The starting design was a 63-residue minibinder that laid its second and third helices against a DUF3805 domain-containing protein from Eubacteriales. Every structure and binding outcome described here was computed, and none was measured.

Target: MSGQQFNNGILQVYVPSGWMLFYGIDSDGNASPQKIHIYKDAQTELDIFSKAGITIRFYGKDEIFFSVRALYDNVCDLKPFKCGKHLWNGYTCTSFGYPYTMLVAKAGKVTFQVMILTENGDHKISLDDEDVRAILASIEACT

Starting binder: MRLHERVLRALDEAVEDHPDDLELALFRERVYDGSSAAERVDDAAAIRAMEREVDRVLARYRR

Predicted structure:
């Protein structure tokens, strides 16, 4: 593994070589430290529209996580599985034609939501890919 | 570039017109996350890809 470890003071995650990490944007137009994108072979944030990748959202102890499962088409539940220190629950779905694997883990009093965009044009990733598993296993809250 | 501004405005209007459509609101978040680079990046193909995807999604809301 020749990637880099990321830590922003609220969460940490491994970013494999050849993947790009960038922040989501909050309602004020500022970088949101609670929403992280990690996209394979991406060179800029615009590649979210043409490449495949992973989105991680952090919910602190005082924040309410609300499942959005009911919003999506073609929902298929996954068997719970352990990866890294967390038990992950989730499902696969389609939103506006995009295929996702949606995962949630409760880590003590905090919650991680992970969205894996598994296909975008010719770009494909899977929950079973070594890099994807390495990212998922590395997710931790900073205390 | 002013073309992505047009697309962002159309998306904002669609969300305003459909305030209970949470799936559309989540798509809007993704668009804004990706478009943050538009002022810094001279990549016309990537900007057009964004515009095509937003137009494709919005087509559902124009009928």
């Amino acid at each position: 593994m020749s990637g880099q470890q990321f830590n922003n003071g609220i969460l940490q995650v491994y970013v494999p070589s050849g993947w790009m990490l960038f922040y989501g944007i909050d309602s004020d137009g500022n970088a949101s430290p609670q929403k992280i994108h990690i996209y394979k072979d991406a060179q800029t944030e615009l590649d979210i529209f043409s490449k495949a990748g992973i989105t991680i959202r952090f919910y602190g102890k005082d924040e309410i996580f609300f499942s959005v499962r009911a919003l999506y088409d073609n929902v298929c539940d996954l068997k719970p599985f352990k990866c890294g220190k967390h038990l992950w629950n989730g499902y696969t779905c389609t939103s506006f034609g995009y295929p996702y694997t949606m995962l949630v883990a409760k880590a003590g009093k905090v919650t991680f939501q992970v969205m894996i965009l598994t296909e975008n044009g010719d770009h494909k990733i899977s929950l079973d890919d070594e890099d994807v598993r390495a990212i998922l296993a590395s997710i931790e809250a900073c205390t | 570039m002013r073309l992505h501004e047009r697309v962002l405005r159309a998306l904002d209007e669609a969300v305003e017109d459909h305030p209970d459509d949470l799936e559309l609101a989540l798509f809007r978040e993704r668009v804004y996350d990706g478009s943050s680079a538009a002022e810094r990046v001279d990549d016309a193909a990537a900007i057009r890809a964004m515009e095509r995807e937003v137009d494709r999604v919005l087509a559902r809301y124009r009928r």

Along the second helix, the binder's E29 and D33 paired with the target's K35, E29 also reached the target's R57, and G34 made a backbone hydrogen bond with the target's L46. Both helices touched the target's F49 and Y98, and together they surrounded its loop residue F96.

## Trial 1: positions 33 and 34

Replacing D with S at position 33 and G with L at position 34 was predicted to impair binding severely, and no reliable pose emerged. The binder's D33 had formed a salt bridge with the target's K35 and hydrogen bonds with H37 and the I25 backbone. Serine lacks that charge, while leucine may have crowded the close backbone approach at position 34.

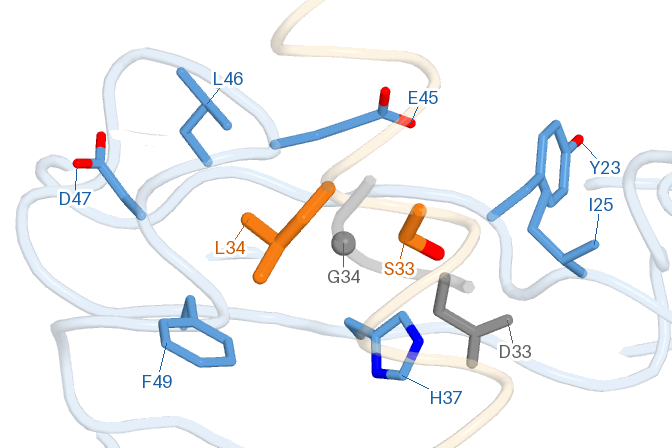
D to S at 33 and G to L at 34, with old side chains gray, new ones orange, and target residues including I25, H37 and L46 blue. Here and below, any dashes link polar atoms that lie close in one sampled model; some don't hold up in repeat predictions, and the text doesn't count them.

## Trial 2: positions 30 and 46

With R to F at position 30 and A to G at position 46, predicted affinity rose. The binder's R30 had touched the target's I48 and Y98 and hydrogen-bonded to the I48 backbone. Phenylalanine instead settled against H37, I48, T55 and M115, a partly nonpolar surface that plausibly suited a ring. Glycine only grazed the target's L46, which lost the binder's V41 but gained its I47. This variant became the incumbent.

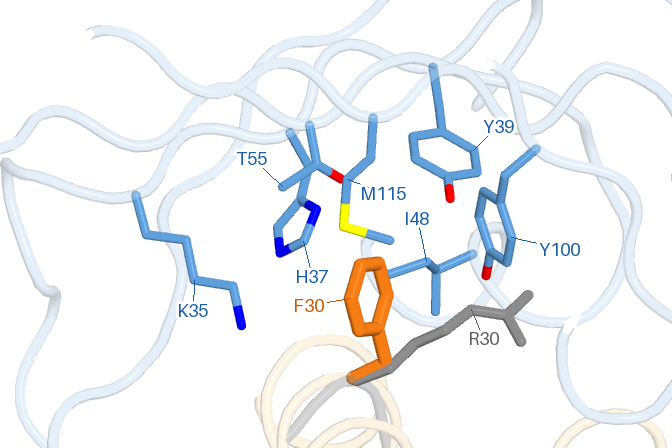
R to F at 30, among target residues including H37, I48, T55 and M115.

## Trial 3: positions 24 and 47

Predicted affinity fell steeply after L to H at position 24 and I to L at position 47. The original residues had rested on the target's F96 and L46, respectively. A more polar ring or a differently branched chain may have fitted poorly, but no dependable pose was available to show which.

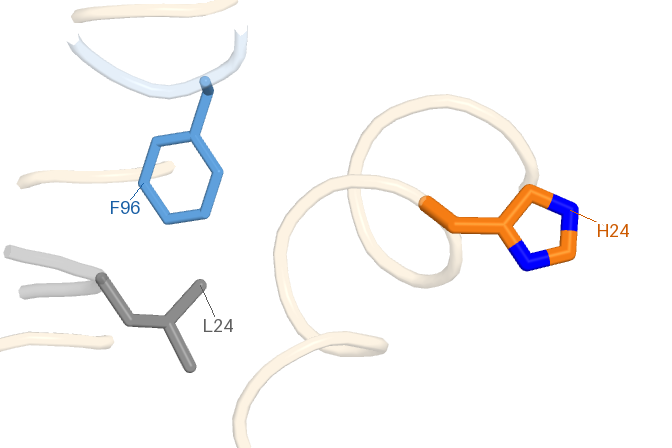
L to H at 24 beside the target's F96, with the variant laid onto the earlier pose.

## Trial 4: positions 33 and 43

D to Q at position 33 and D to S at position 43 together brought a large predicted loss of binding, leaving the pose uncertain. Glutamine can hydrogen-bond but cannot form a salt bridge with the target's K35. Removing the binder's D43, a loop residue touching the target's L46, might have eased repulsion from the target's D47, but no net benefit appeared.

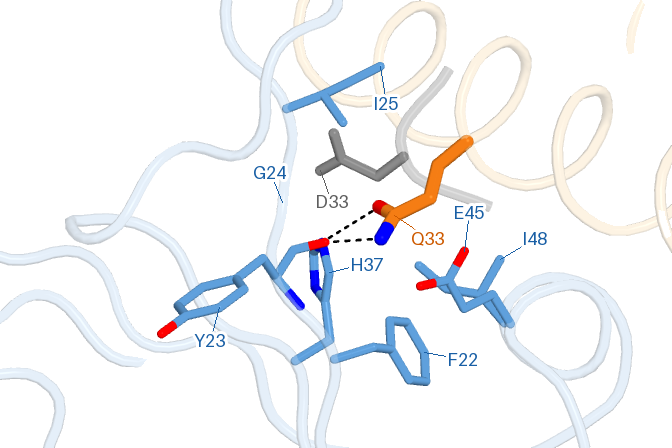
D to Q at 33, near target residues including G24, I25 and H37.

## Trial 5: positions 36 and 56

The replacements S to I at position 36 and R to W at position 56 were predicted to impair binding greatly. Isoleucine touched the target's I25, as serine had. Tryptophan lay against the target's F96 but lacked arginine's hydrogen bond to that residue's backbone. The binder's L24 and Y61 also lost F96, and its I47 lost the target's L46, suggesting that added bulk disturbed the surrounding fit.

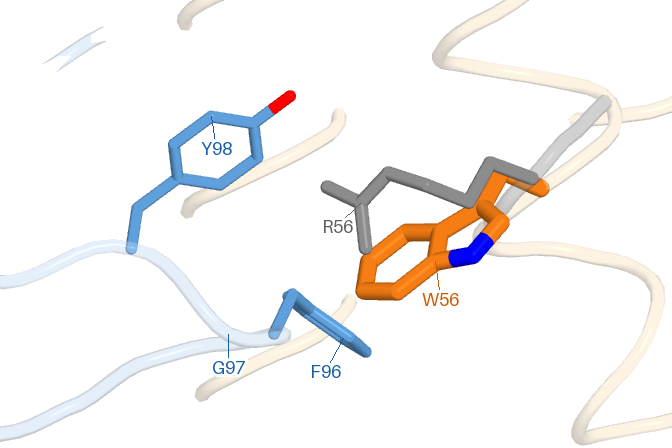
R to W at 56, with the target's F96, G97 and Y98.

## Trial 6: positions 23 and 56

When E to P at position 23 joined R to M at position 56, predicted affinity dropped sharply and the binder changed pose. Its E23 had touched the target's Y72 and F96 and hydrogen-bonded to S95. Proline met Y72, S95, Y100 and M115 without that bond, and methionine found no lasting partner. Losing both polar anchors around F96 may have let the binder shift.

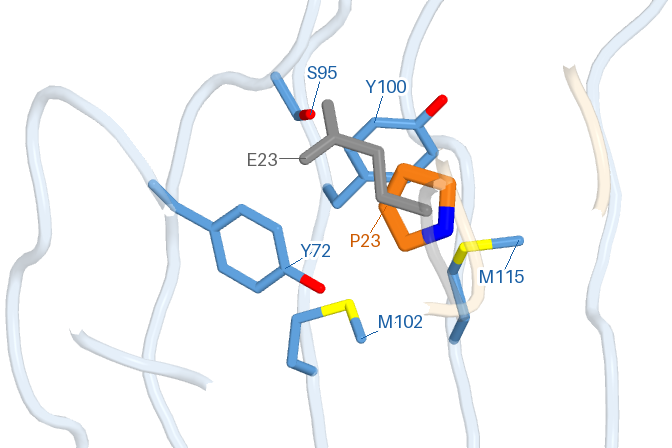
E to P at 23 near target residues including Y72, S95 and Y100, with the old binder laid onto the new pose.

## Trial 7: positions 23 and 24

E to R at position 23, with L to F at position 24, lowered predicted affinity drastically and gave no credible pose. Both original residues had bordered the target's F96. Reversing the charge beside the target's S95 or enlarging the neighboring side chain could each have upset this patch.

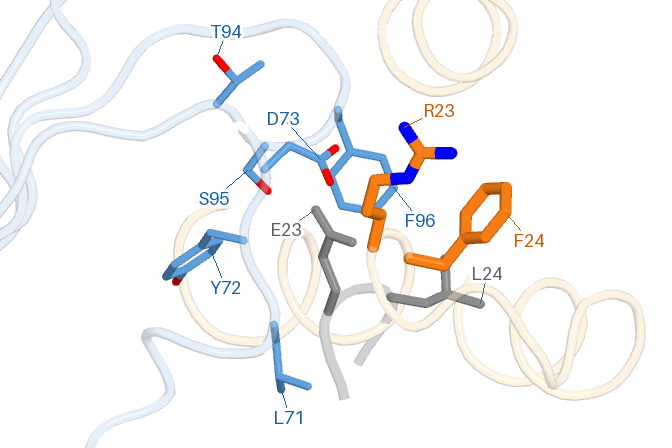
E to R at 23 and L to F at 24, near target residues including Y72, S95 and F96.

## Trial 8: positions 24 and 29

A large fall in predicted affinity followed L to Q at position 24 and E to K at position 29. The complex could not be placed with confidence. Lysine presumably turned the salt bridges with the target's K35 and R57 into repulsion, while glutamine offered the target's F96 a less hydrophobic partner.

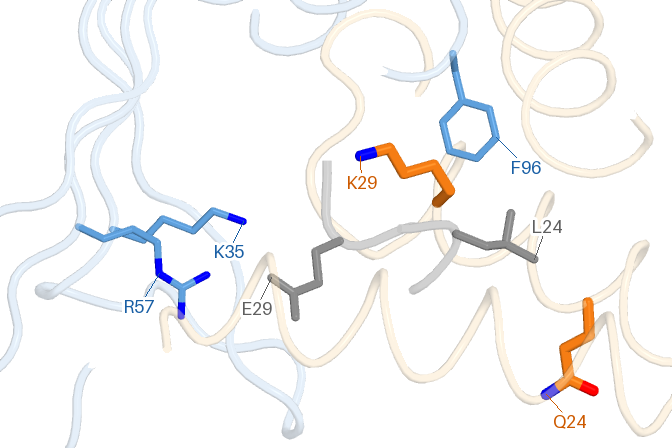
L to Q at 24 and E to K at 29 with the target's K35, R57 and F96, the variant laid onto the earlier pose.

## Trial 9: positions 34 and 53

Combining G to Y at position 34 with E to K at position 53 was predicted to impair binding heavily, with no trustworthy pose. Tyrosine probably needed more room than the backbone contact with the target's L46 allowed. Lysine, unlike the glutamate it replaced, could not accept a hydrogen bond from the target's Y98.

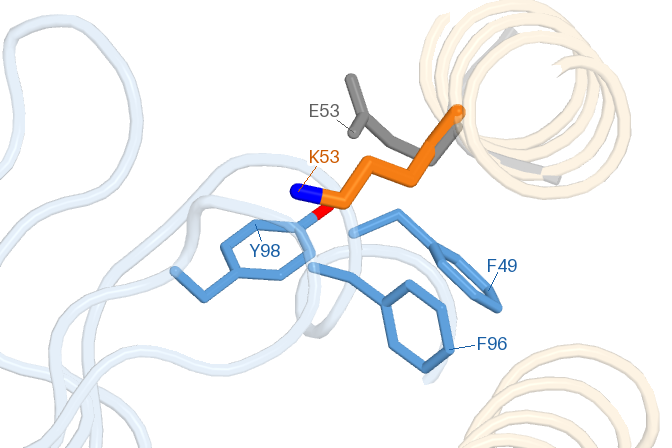
E to K at 53 near the target's F49, F96 and Y98, with the variant laid onto the earlier pose.

## Trial 10: positions 23 and 38

For E to I at position 23 and A to S at position 38, predicted affinity fell far below the incumbent's, and the pose was unresolved. Isoleucine has no polar group to bond with the target's S95. That seemed the likelier cause, since the binder's A38 had only brushed the target's L46.

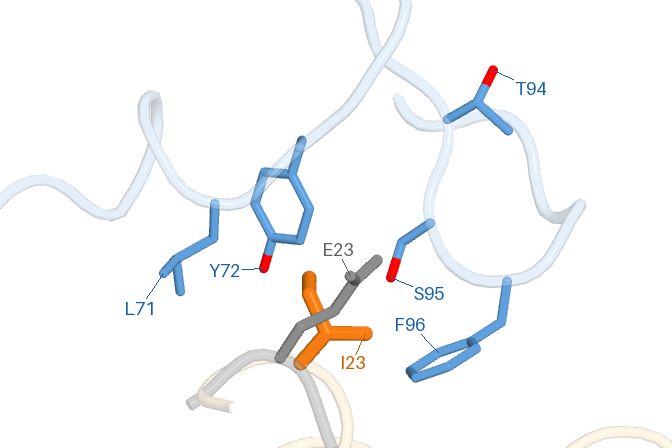
E to I at 23 near target residues including Y72, S95 and F96, with the variant laid onto the earlier pose.

## Trial 11: positions 33 and 50

Introducing D to K at position 33 and M to K at position 50 caused a steep decline in predicted affinity. In an altered pose, the binder's K33 paired with the target's E45 and touched I25 and F49, abandoning aspartate's bonds to K35 and H37. Position 50 lost its hold on the target's F49. The new salt bridge apparently could not make up for these losses.

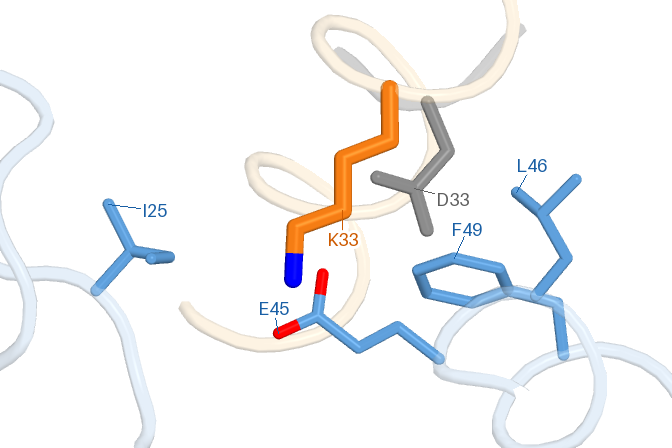
D to K at 33 with the target's I25, E45, L46 and F49, the old binder laid onto the new pose.

## Trial 12: positions 22 and 53

L to A at position 22 and E to D at position 53 were predicted to impair binding substantially, and no convincing pose remained. Both shortened a side chain, so the binder may have fallen short of the target's L71 and Y98, respectively, even with its charge preserved.

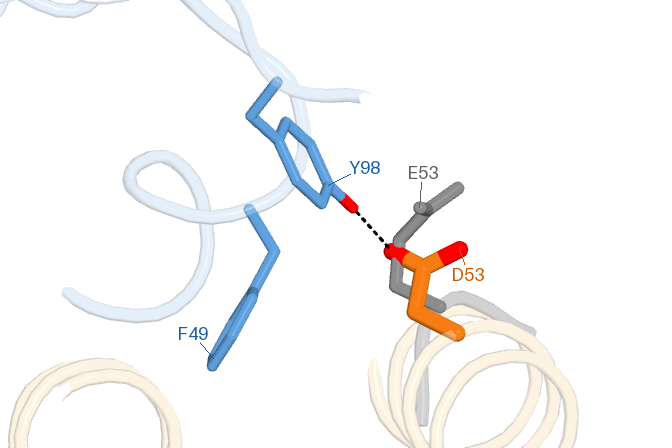
E to D at 53, beside the target's F49 and Y98.

## Trial 13: positions 53 and 56

The pairing of E to M at position 53 and R to H at position 56 was predicted to improve binding. Methionine gave up the hydrogen bond to the target's Y98 but lay against both Y98 and F49, as suits a flexible nonpolar chain. Histidine kept the bond to the target's F96 backbone and added contact with Y98.

The binder's F30 left the target's H37, T55 and M115 for F49, which the binder's A49 now touched too, and its D43 gained a hydrogen bond to the target's T44. Fuller coverage of the two aromatic rings may explain the gain. The variant took over as incumbent.

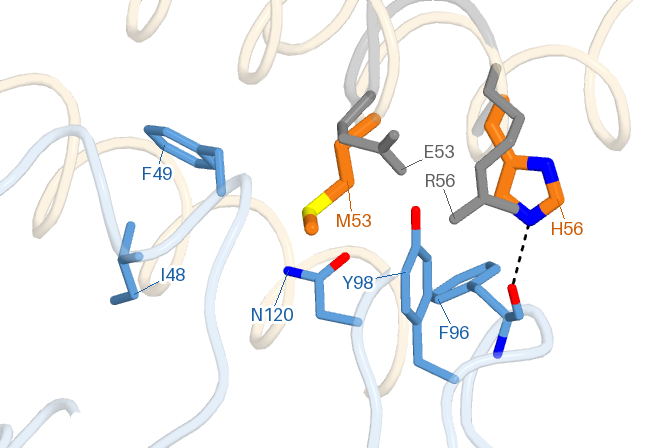
E to M at 53 and R to H at 56, near target residues including F49, F96 and Y98.

## Trial 14: positions 22 and 51

After L to E at position 22 and E to R at position 51, predicted affinity rose. Glutamate still touched the target's L71, presumably through its carbon stem, and position 51 had no steady partner before or after. The binder's E23 gained a hydrogen bond to the target's F96 backbone, though the contacts did not reveal which replacement helped. Both were carried forward.

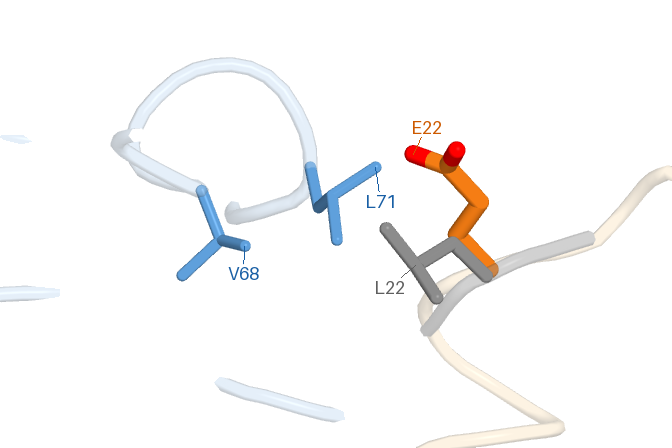
L to E at 22, with the target's V68 and L71.

## Trial 15: positions 31 and 34

V to A at position 31 and G to P at position 34 sent predicted affinity sharply down, leaving no well-defined pose. Alanine offered less surface to the target's F49. Proline, which lacks a backbone NH and distorts helices, probably disrupted the hydrogen bond with the target's L46.

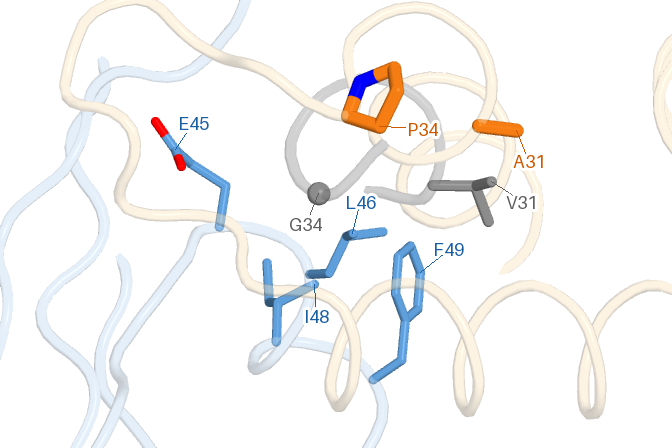
V to A at 31 and G to P at 34 near target residues including L46 and F49, with the variant laid onto the earlier pose.

## Trial 16: positions 38 and 49

With A to G at position 38 and A to T at position 49, binding was predicted to be greatly impaired. Position 38 still just grazed the target's L46, and threonine kept the target's F49 while adding S50. However, the binder's G34 lost its bond to the target's L46, and its V41 lost the target's T44. A loosened helix or crowding by threonine may have displaced this end of the interface.

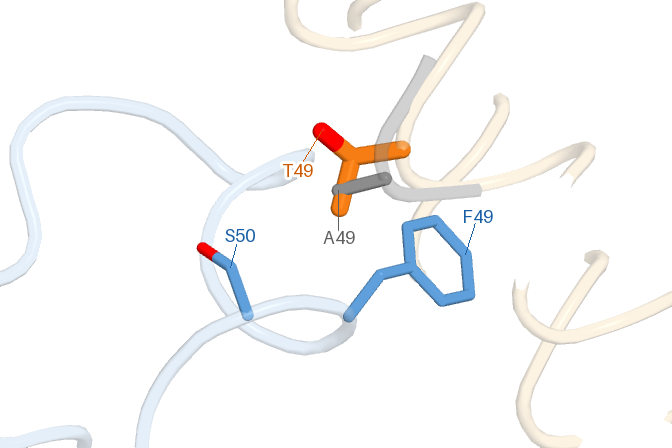
A to T at 49, beside the target's F49 and S50.

## What the predictions favored

The best design was the incumbent from trial 14, combining the replacements of trials 2, 13 and 14. Its modelled interface was confident and its predicted affinity far above that of the start.

Final binder: MRLHERVLRALDEAVEDHPDDEELALFREFVYDGSSAAERVDDAAGIRAMRRMVDHVLARYRR

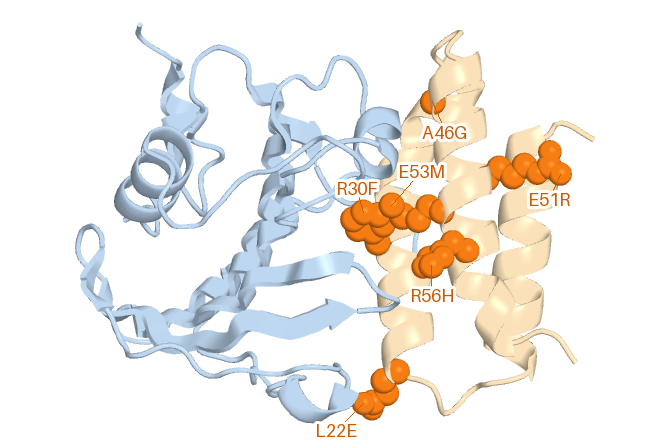
The final complex, with the target pale blue, the binder pale orange, and side chains that differ from the start as orange spheres.

Because replacements came in pairs, each position's role remained an inference. The predictions favored acidic binder residues at 29 and 33, facing the target's K35, R57 and H37, and glycine at 34 against the backbone of the target's L46. Over the target's F49 and Y98, they favored nonpolar side chains: the binder's F30, V31, A49, M50 and M53. Around the target's F96, they favored a snug rim including the binder's L24, F27, V57 and Y61, with hydrogen bonds from E23 and H56. Position 22 seemed to need enough length to reach the target's L71, but tolerated a charge.

The predictions argued against removing or reversing the negative charge at binder positions 23, 29 or 33, placing bulk or proline at 34, swapping the leucine at 24 for a polar or aromatic residue, and giving up the hydrogen bond from 56 to the target's backbone.